Designing a helical minibinder against a Bacteroidota lysozyme

The target is a lysozyme, or possibly one domain of it, from the bacterial phylum Bacteroidota.

Target sequence: MKINNLNAMEITQLDQAGLNLIKQFEGCILHPYLDQVGIPTIGFGQTYYPATGKKVTMQDPAITQQQADDMFLVMLKPYELAVYSTTRDDITQNNFNALVSLTYNIGTAGYKTSTVHRLVNEGISDERLQAAFLMWNKAGGKVNQGLVNRRKKEYQVYIS

The starting design is an 86-residue helical minibinder: MSEEEKEYRKAKKEFLEFVEELKEKYDVDLSEYFEEIERNFDYRHFFKKAKESINEEDLKKLKKLFKKLFKALFDYQEAKEEEAKQ

The two are predicted to dock like this:
């Protein structure tokens, strides 16, 4: 029997490489701004500060990149849990990082019902899985090259 | 109560009952670590403590019940969000 990450590592969470993967696709603004519906927002799209639970206001001071990163990690926890709770236990750290990046972008319901989710749980990692990632390539009903590039990068991370 | 809410409550009850069984069997109180998960979704300390304290068979059951619970929670939250859009 081959012992690997499964039973010895147990708990999978984003590492720095996983955080960096997701950050490259998400915008970060270090001062308060209004989102498209007028909600005060900061960092990687936070509308509240996780440390205090307080809502962002337009009078709040700017934050550092490290503060934004720390808040983003907290924001990502539900997505980590969604991947963990619906995915087999014997995936690698690189698998997990890629799946969280995908799940954050398409949503937890999207991942749970996706072809990616099914193939991952069947242990399939070849070109069928690559094609499944690439199915998530549209914005507003049109193929979006940024999403195509993101899916390709996520698959490359998955198989690394 | 919705079917999703019923499934979530049932899964949570099963999970917490098993946590209590582990407390009796191993003298380990995982409930305080579970409160951390409920507060901020951070499951690292819970499973680190469990892995250090209980045998592999019970750990597999704990993970199975945990995954069932949080899958049910996400199903329930998704159902609530869909209702709010209507």
């Amino acid at each position: 029997m081959k012992i690997n990450n499964l039973n010895a590592m147990e708990i999978t969470q984003l590492d720095q490489a996983g955080l960096n993967l997701i950050k490259q696709f998400e915008g970060c603004i270090l001062h308060p701004y209004l989102d498209q519906v007028g909600i005060p927002t900061i960092g990687f799209g936070q509308t509240y500060y996780p440390a205090t639970g307080k809502k962002v206001t337009m009078q709040d001071p700017a934050i550092t990149q490290q503060q934004a990163d720390d808040m983003f990690l907290v924001m990502l926890k539900p997505y980590e849990l969604a991947v963990y709770s619906t995915t087999r236990d014997d995936i690698t750290q690189n698998n997990f990082n890629a799946l969280v990046s995908l799940t954050y972008n398409i949503g937890t319901a999207g991942y749970k019902t996706s072809t990616v989710h099914r193939l991952v749980n069947e242990g399939i990692s070849d070109e069928r899985l690559q094609a499944a990632f690439l199915m998530w390539n549209k914005a507003g009903g049109k193929v979006n090259q940024g999403l195509v590039n993101r899916r390709k990068k996520e698959y490359q991370v998955y198989i690394s | 109560m919705s079917e999703e809410e019923k499934e979530y409550r049932k899964a949570k009850k099963e999970f917490l009952e098993f946590v209590e069984e582990l407390k009796e069997k191993y003298d380990v109180d995982l409930s305080e670590y579970f409160e951390e998960i409920e507060r901020n979704f951070d499951y690292r300390h819970f499973f680190k403590k469990a892995k250090e304290s209980i045998n592999e068979e019970d750990l597999k059951k704990l993970k199975k019940l945990f995954k069932k619970l949080f899958k049910a929670l996400f199903d329930y939250q998704e159902a609530k969000e869909e209702e709010a859009k209507q």

The site on the target centers on a helix carrying Lys77, Pro78, Leu81, Ala82, Tyr84 and Ser85. Around it lie loop residues Glu10, Thr12, Gln13 and Asp89, and a helical patch containing Ala109 and Lys112.

All structures and outcomes here are computational predictions, and none comes from an assay. Each trial makes one or more replacements in the binder and compares the result with the reference, the best design so far. The starting design is the first reference.

Trial 1 makes the replacement p.Phe47Lys in the binder's third helix, where the phenylalanine only grazes target Tyr84. The variant is strongly disfavored by the calculation. It has no reliable placement on the target, so its contacts cannot be described. So light a contact hardly explains the loss, but the ring may also support the binder's own fold in a way that a charged, flexible lysine cannot.

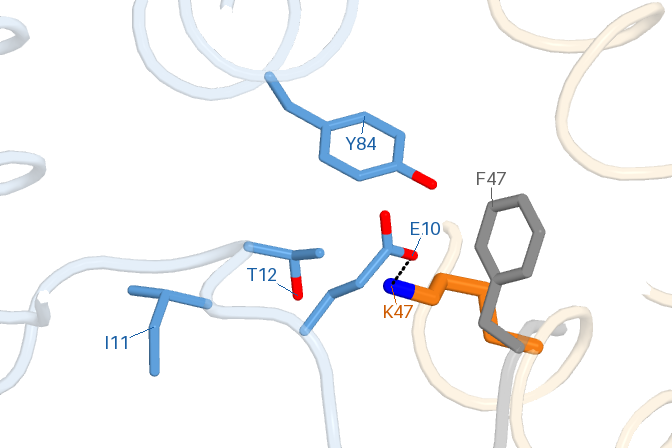
The p.Phe47Lys replacement near target Glu10, Thr12 and Tyr84, with the old side chain in gray, the new one in orange and target residues in blue. These views use one predicted model apiece and draw its polar contacts as dashes; the text follows the consensus of the predictions, so the two can differ.

Trial 2 combines p.Tyr43Val in the third helix with p.Lys63Arg in the fourth. Tyr43 hydrogen-bonds to the backbone of target Thr12 and rests on Leu81, while Lys63 forms salt bridges with target Glu10 and Asp89. The modelled interaction gets stronger, and this variant becomes the reference. The binder shifts position, with Val43 lying against Thr12 and Arg63 keeping the salt bridges while also packing against Glu10. A smaller side chain at 43 may let the binder settle differently, and arginine's broad charged end suits acidic partners, but their contributions cannot be separated.

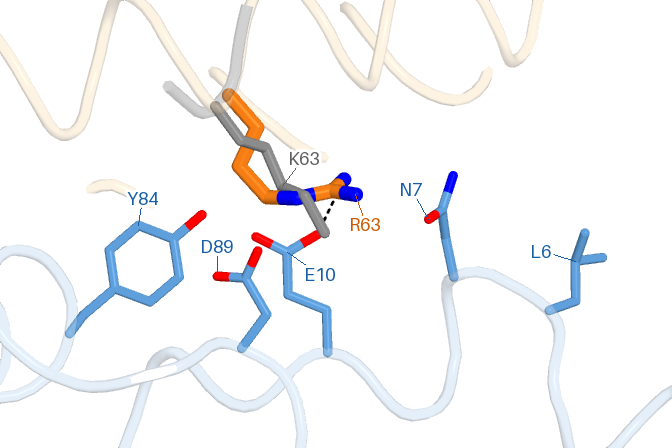
The p.Lys63Arg replacement near target Glu10, Tyr84 and Asp89.

Trial 3 pairs p.Lys51Thr with p.Glu78Trp. Lys51, in the third helix, brushes target Asn7 and Ala8. Glu78, in the fourth, lies against target Ala109 and forms a salt bridge with Lys112. The variant ranks lower and is set aside. Thr51 has no lasting contact with the target, and Trp78 covers Ala109 and Thr113 but cannot pair with the lysine's charge. The added surface may be a poor trade for the salt bridge, although the replacement at 51 could also be responsible.

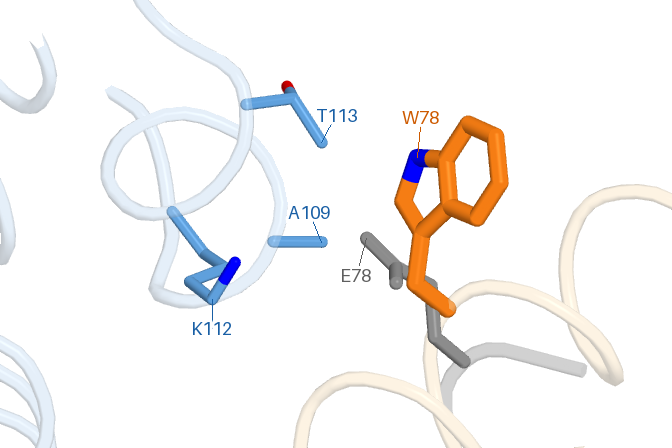
The p.Glu78Trp replacement beside target Ala109, Lys112 and Thr113.

Trial 4 introduces p.Phe74Leu and p.Glu78Phe, both in the fourth helix. Phe74 covers target Leu81 and Ala82, and Glu78 meets Ala109 and Lys112 as before. The ranking is essentially unchanged, so the reference stays. Leu74 reaches only Ala82, and Phe78 only Ala109. Either the lost contacts are dispensable or the new hydrophobic side chains make up for them.

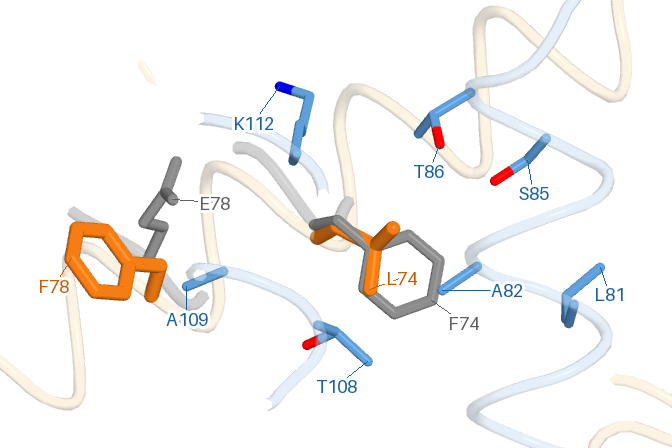
The p.Phe74Leu and p.Glu78Phe replacements with target Leu81, Ala82, Ala109 and Lys112.

Trial 5 tests p.Arg39Lys in the second helix, where the arginine makes no consistent contact with the target. The modelled interaction gets much weaker. Lys39 just reaches target Lys77, and the binder moves: its Phe41 leaves Pro78 for Thr12, its Arg44 loses Gln13, and its Asn40 gains a backbone hydrogen bond to Lys77. Arg39 may help shape the neighboring binder loop, which would explain how a replacement that preserves charge can rearrange the interface.

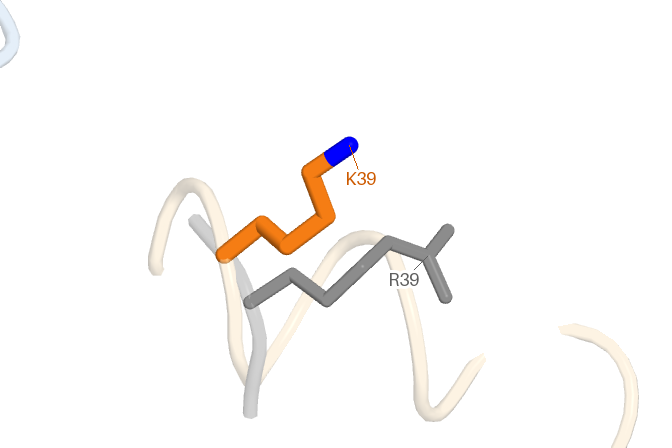
The p.Arg39Lys replacement, with the old binder laid onto the new pose and no target residue near enough to draw.

Trial 6 makes p.Val43Tyr together with p.Glu56Gln. Val43 sits against target Thr12, while Glu56, in the fourth helix, has no regular partner on the target. This design ranks far lower. Tyr43 recovers its hydrogen bond to the Thr12 backbone and its contact with Leu81, and Gln56 stays clear of the target. Elsewhere, binder Asn40 meets target Val74, but binder Phe47 loses Tyr84. The bulky tyrosine may disturb its neighbors' fit, a reading consistent with trial 2, though neither trial changes position 43 alone.

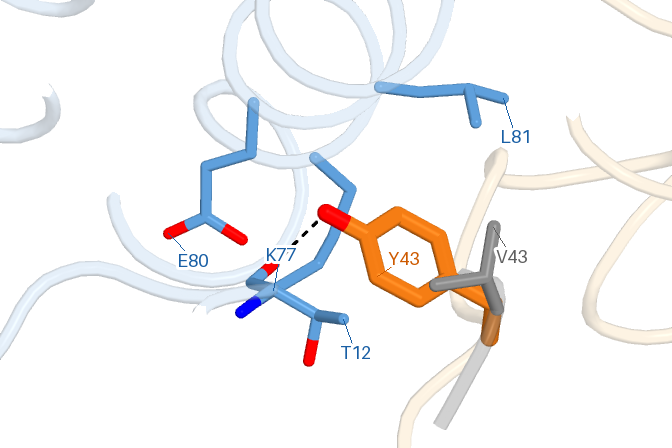
The p.Val43Tyr replacement among target Thr12, Lys77, Glu80 and Leu81.

Trial 7 makes p.Phe70Trp in the fourth helix, where the phenylalanine rests on target Leu81. The calculation strongly disfavors it. Trp70 touches both Leu81 and Tyr84 and gains a backbone hydrogen bond with Ser85, but the binder is displaced. Its Phe41 trades Lys77 and Pro78 for Thr12 and Tyr84, and its Arg44 no longer packs against Gln13. The larger ring probably fits poorly here, despite its extra contacts.

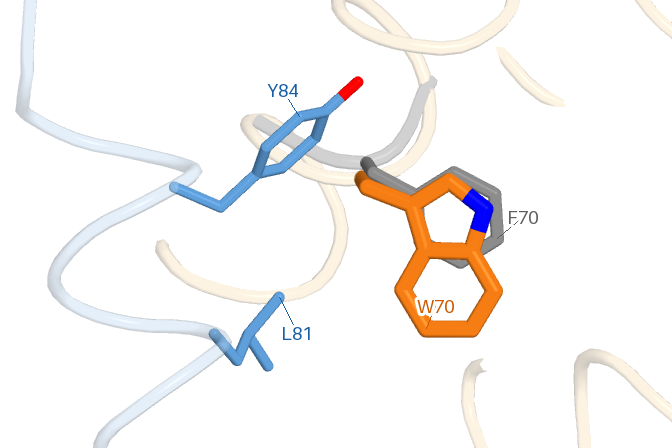
The p.Phe70Trp replacement by target Leu81 and Tyr84, with the old binder laid onto the new pose.

Trial 8 combines p.Phe41Met and p.Glu78Gln. Phe41, in the loop before the third helix, lies across target Lys77, Pro78 and Leu81, while Glu78 touches Ala109 and pairs with Lys112. The modelled interaction gets weaker. Met41 reaches the same residues as the phenylalanine, and Gln78 keeps Ala109 without the salt bridge. A flexible chain replacing a flat ring, the lost charge, or both could account for the decline.

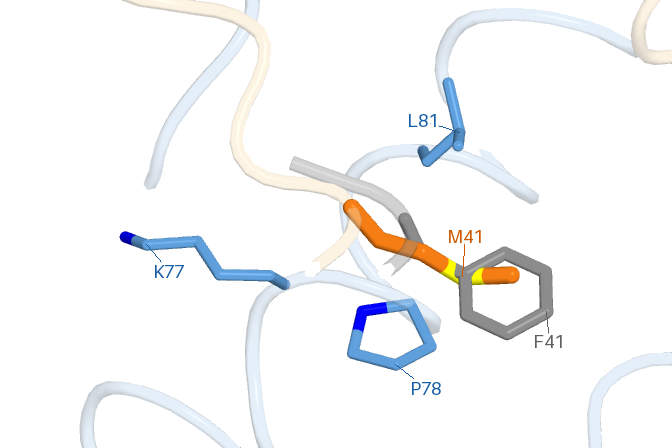
The p.Phe41Met replacement against target Lys77, Pro78 and Leu81.

Trial 9 makes p.Lys67Leu and p.Asp75Lys in the fourth helix. Lys67 runs along target Tyr84 and Ser85, hydrogen-bonds to the backbone of Tyr84 and Thr87, and forms a salt bridge with Asp89. Asp75 pairs with target Lys112. The variant ranks far lower, and no dependable bound arrangement emerges. Leucine can supply none of the lysine's polar interactions, and a lysine at 75 would face a like charge, so either replacement could be the cause.

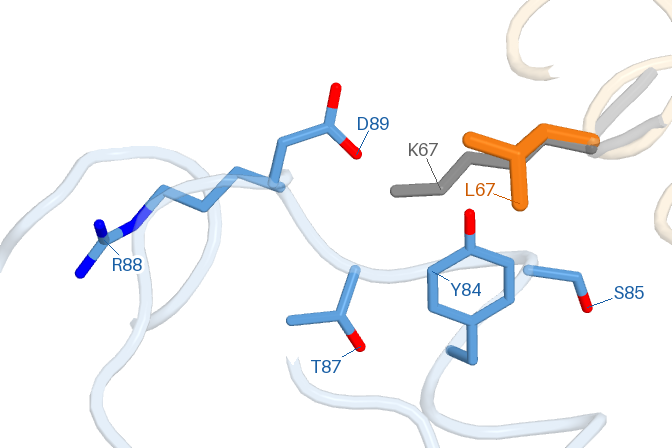
The p.Lys67Leu replacement near target Tyr84, Ser85, Thr87 and Asp89, with the variant laid onto the earlier design's pose.

Trial 10 tests p.Val28Ile at a binder loop position that does not engage the target. The calculation shows no real preference, and the reference is retained. Ile28 likewise makes no lasting contact, and the extra methyl group is presumably accommodated without affecting the interface.

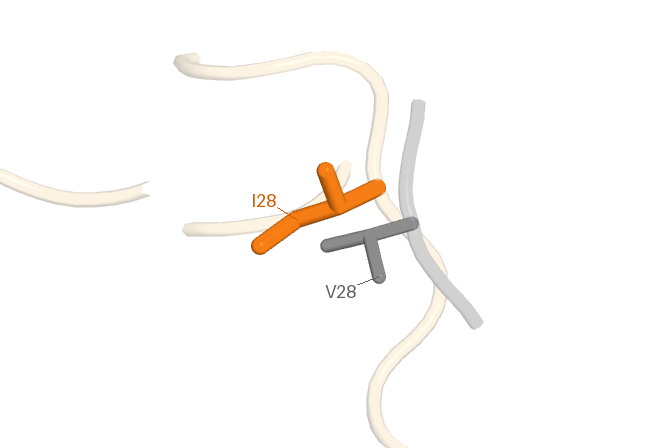
The p.Val28Ile replacement, with no target residue near enough to draw.

Trial 11 makes p.Arg44Gln in the third helix. The arginine packs against target Gln13 and hydrogen-bonds to it, but also lies close to the positive charge of target Lys77. The replacement is favored by the calculation and is carried forward in a new reference. Gln44 still rests against Gln13, though the hydrogen bond is absent in this model. The likely benefit is relief of repulsion from Lys77 by a side chain that remains polar.

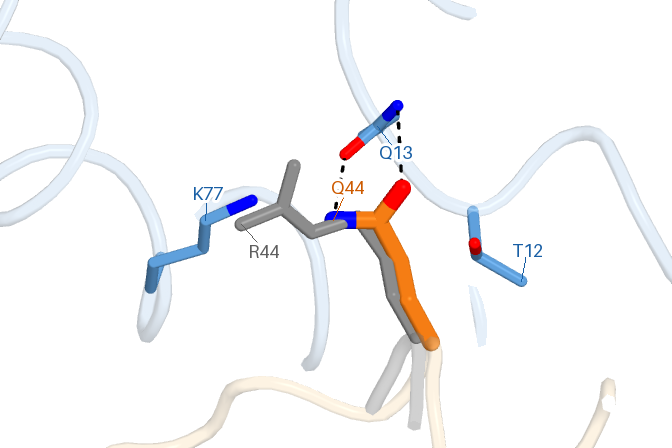
The p.Arg44Gln replacement near target Thr12, Gln13 and Lys77.

Trial 12 pairs p.Arg63Lys with p.Asp75Glu. In the current reference, Arg63 only skims target Met9, Tyr84 and Asp89, and Asp75 forms its salt bridge with Lys112. The modelled interaction becomes much weaker. Lys63 grazes only Tyr84, Glu75 keeps the salt bridge and adds packing against Lys112, and binder Lys71 loses target Thr86. These modest differences do not readily explain the drop. Both charges are preserved, which suggests that side-chain length or shape matters at one or both positions.

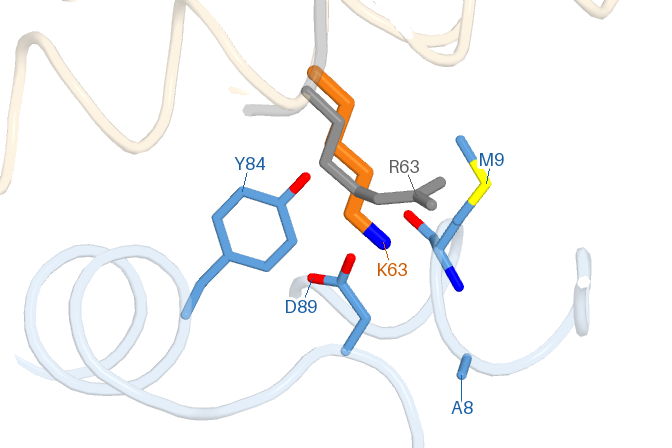
The p.Arg63Lys replacement near target Met9, Tyr84 and Asp89.

Trial 13 makes p.Phe70Trp in the reference that now carries Gln44, with Phe70 still resting on target Leu81. The variant ranks far lower. This time Trp70 touches only Leu81, as the phenylalanine does, so the contacts offer no explanation. The same result in two backgrounds nevertheless suggests that tryptophan is too bulky for this position.

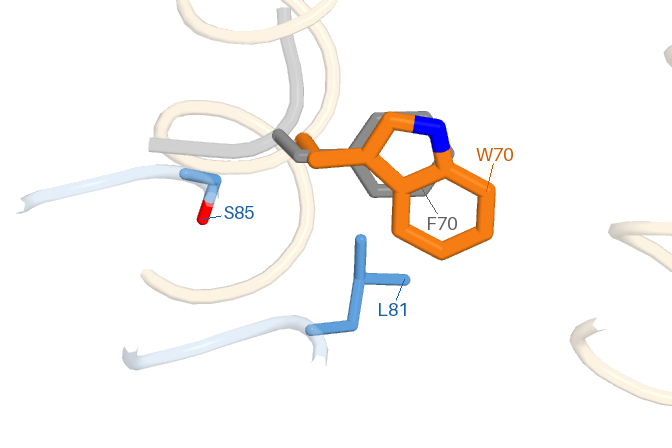
The p.Phe70Trp replacement beside target Leu81 and Ser85.

Trial 14 tests p.Lys71Ala in the fourth helix, where the lysine leans on target Thr86. The modelled interaction stays about the same, and the replacement is not kept. Ala71 gives up Thr86 and makes a backbone hydrogen bond with target Lys112, while binder Glu78 loses its salt bridge to that lysine. The long side chain at 71 appears dispensable, perhaps because the gain and losses balance.

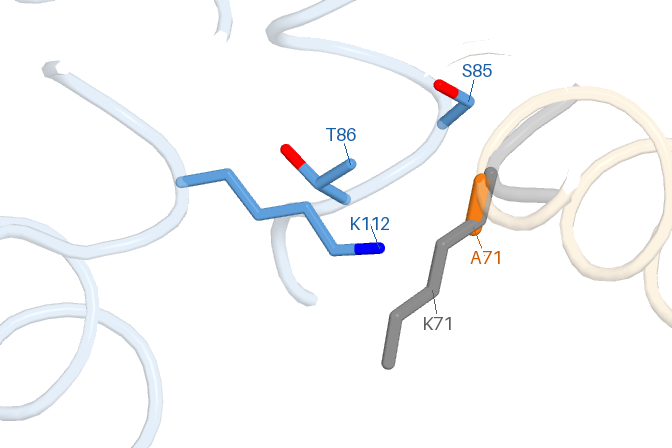
The p.Lys71Ala replacement near target Ser85, Thr86 and Lys112.

Trial 15 makes p.Glu78Asp, shortening the side chain that touches target Ala109 and pairs with Lys112. The variant ranks higher and becomes the reference. Asp78 preserves both interactions, and binder Phe74 now packs against Lys112 as well. The shorter acid may hold the lysine where its aliphatic stem can meet the ring.

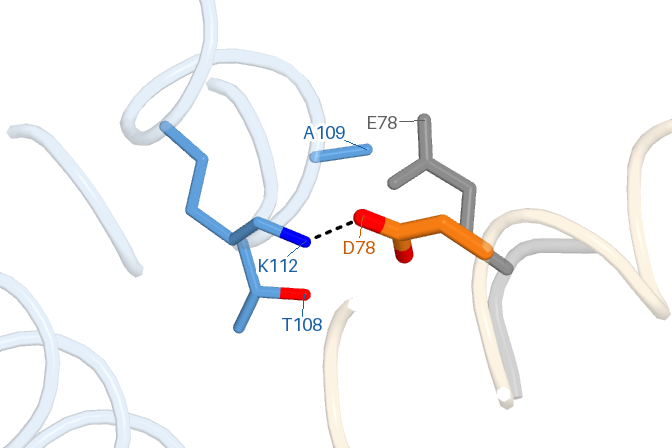
The p.Glu78Asp replacement by target Thr108, Ala109 and Lys112.

The best design overall is that of trial 15, which carries p.Tyr43Val, p.Arg44Gln, p.Lys63Arg and p.Glu78Asp. It ranks far higher than the starting design, and its interface is predicted with confidence.

Final sequence: MSEEEKEYRKAKKEFLEFVEELKEKYDVDLSEYFEEIERNFDVQHFFKKAKESINEEDLKKLRKLFKKLFKALFDYQDAKEEEAKQ

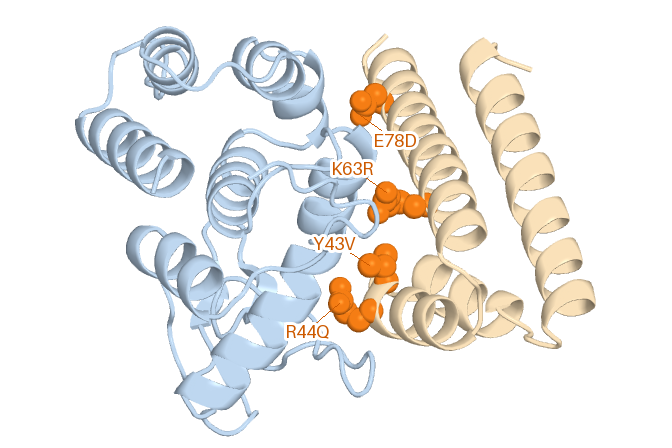
The whole final complex, with the target in pale blue, the binder in pale orange and the side chains that differ from the start as orange spheres.

For this target, the predictions favor a hydrophobic center with well-matched polar edges. Binder Phe41, Phe66, Phe70 and Phe74 gather around target Leu81, and Phe47 and Phe66 meet Tyr84. Phenylalanine is preferred to lysine at 47 and to tryptophan at 70, while leucine at 74 is tolerated in the one combination tried.

Near target Thr12 and Gln13, the calculation favors neutral Gln44, which hydrogen-bonds to both in the final model. Small Val43 and long, basic Arg63, the latter beside target Glu10 and Tyr84, are favored as a pair. Lys67 supplies a positive charge for target Asp89 and hydrogen bonds for the nearby backbone. Target Lys112 is best matched by short acids at 75 and 78, although only the preference at 78 is shown by a single replacement, and the salt bridge from that position can be lost without a net penalty.

The predictions argue against extra bulk at 70, against positive charge near target Lys77 and probably Lys112, and against exchanging binder Arg39 for lysine, even though it makes no steady contact with the target.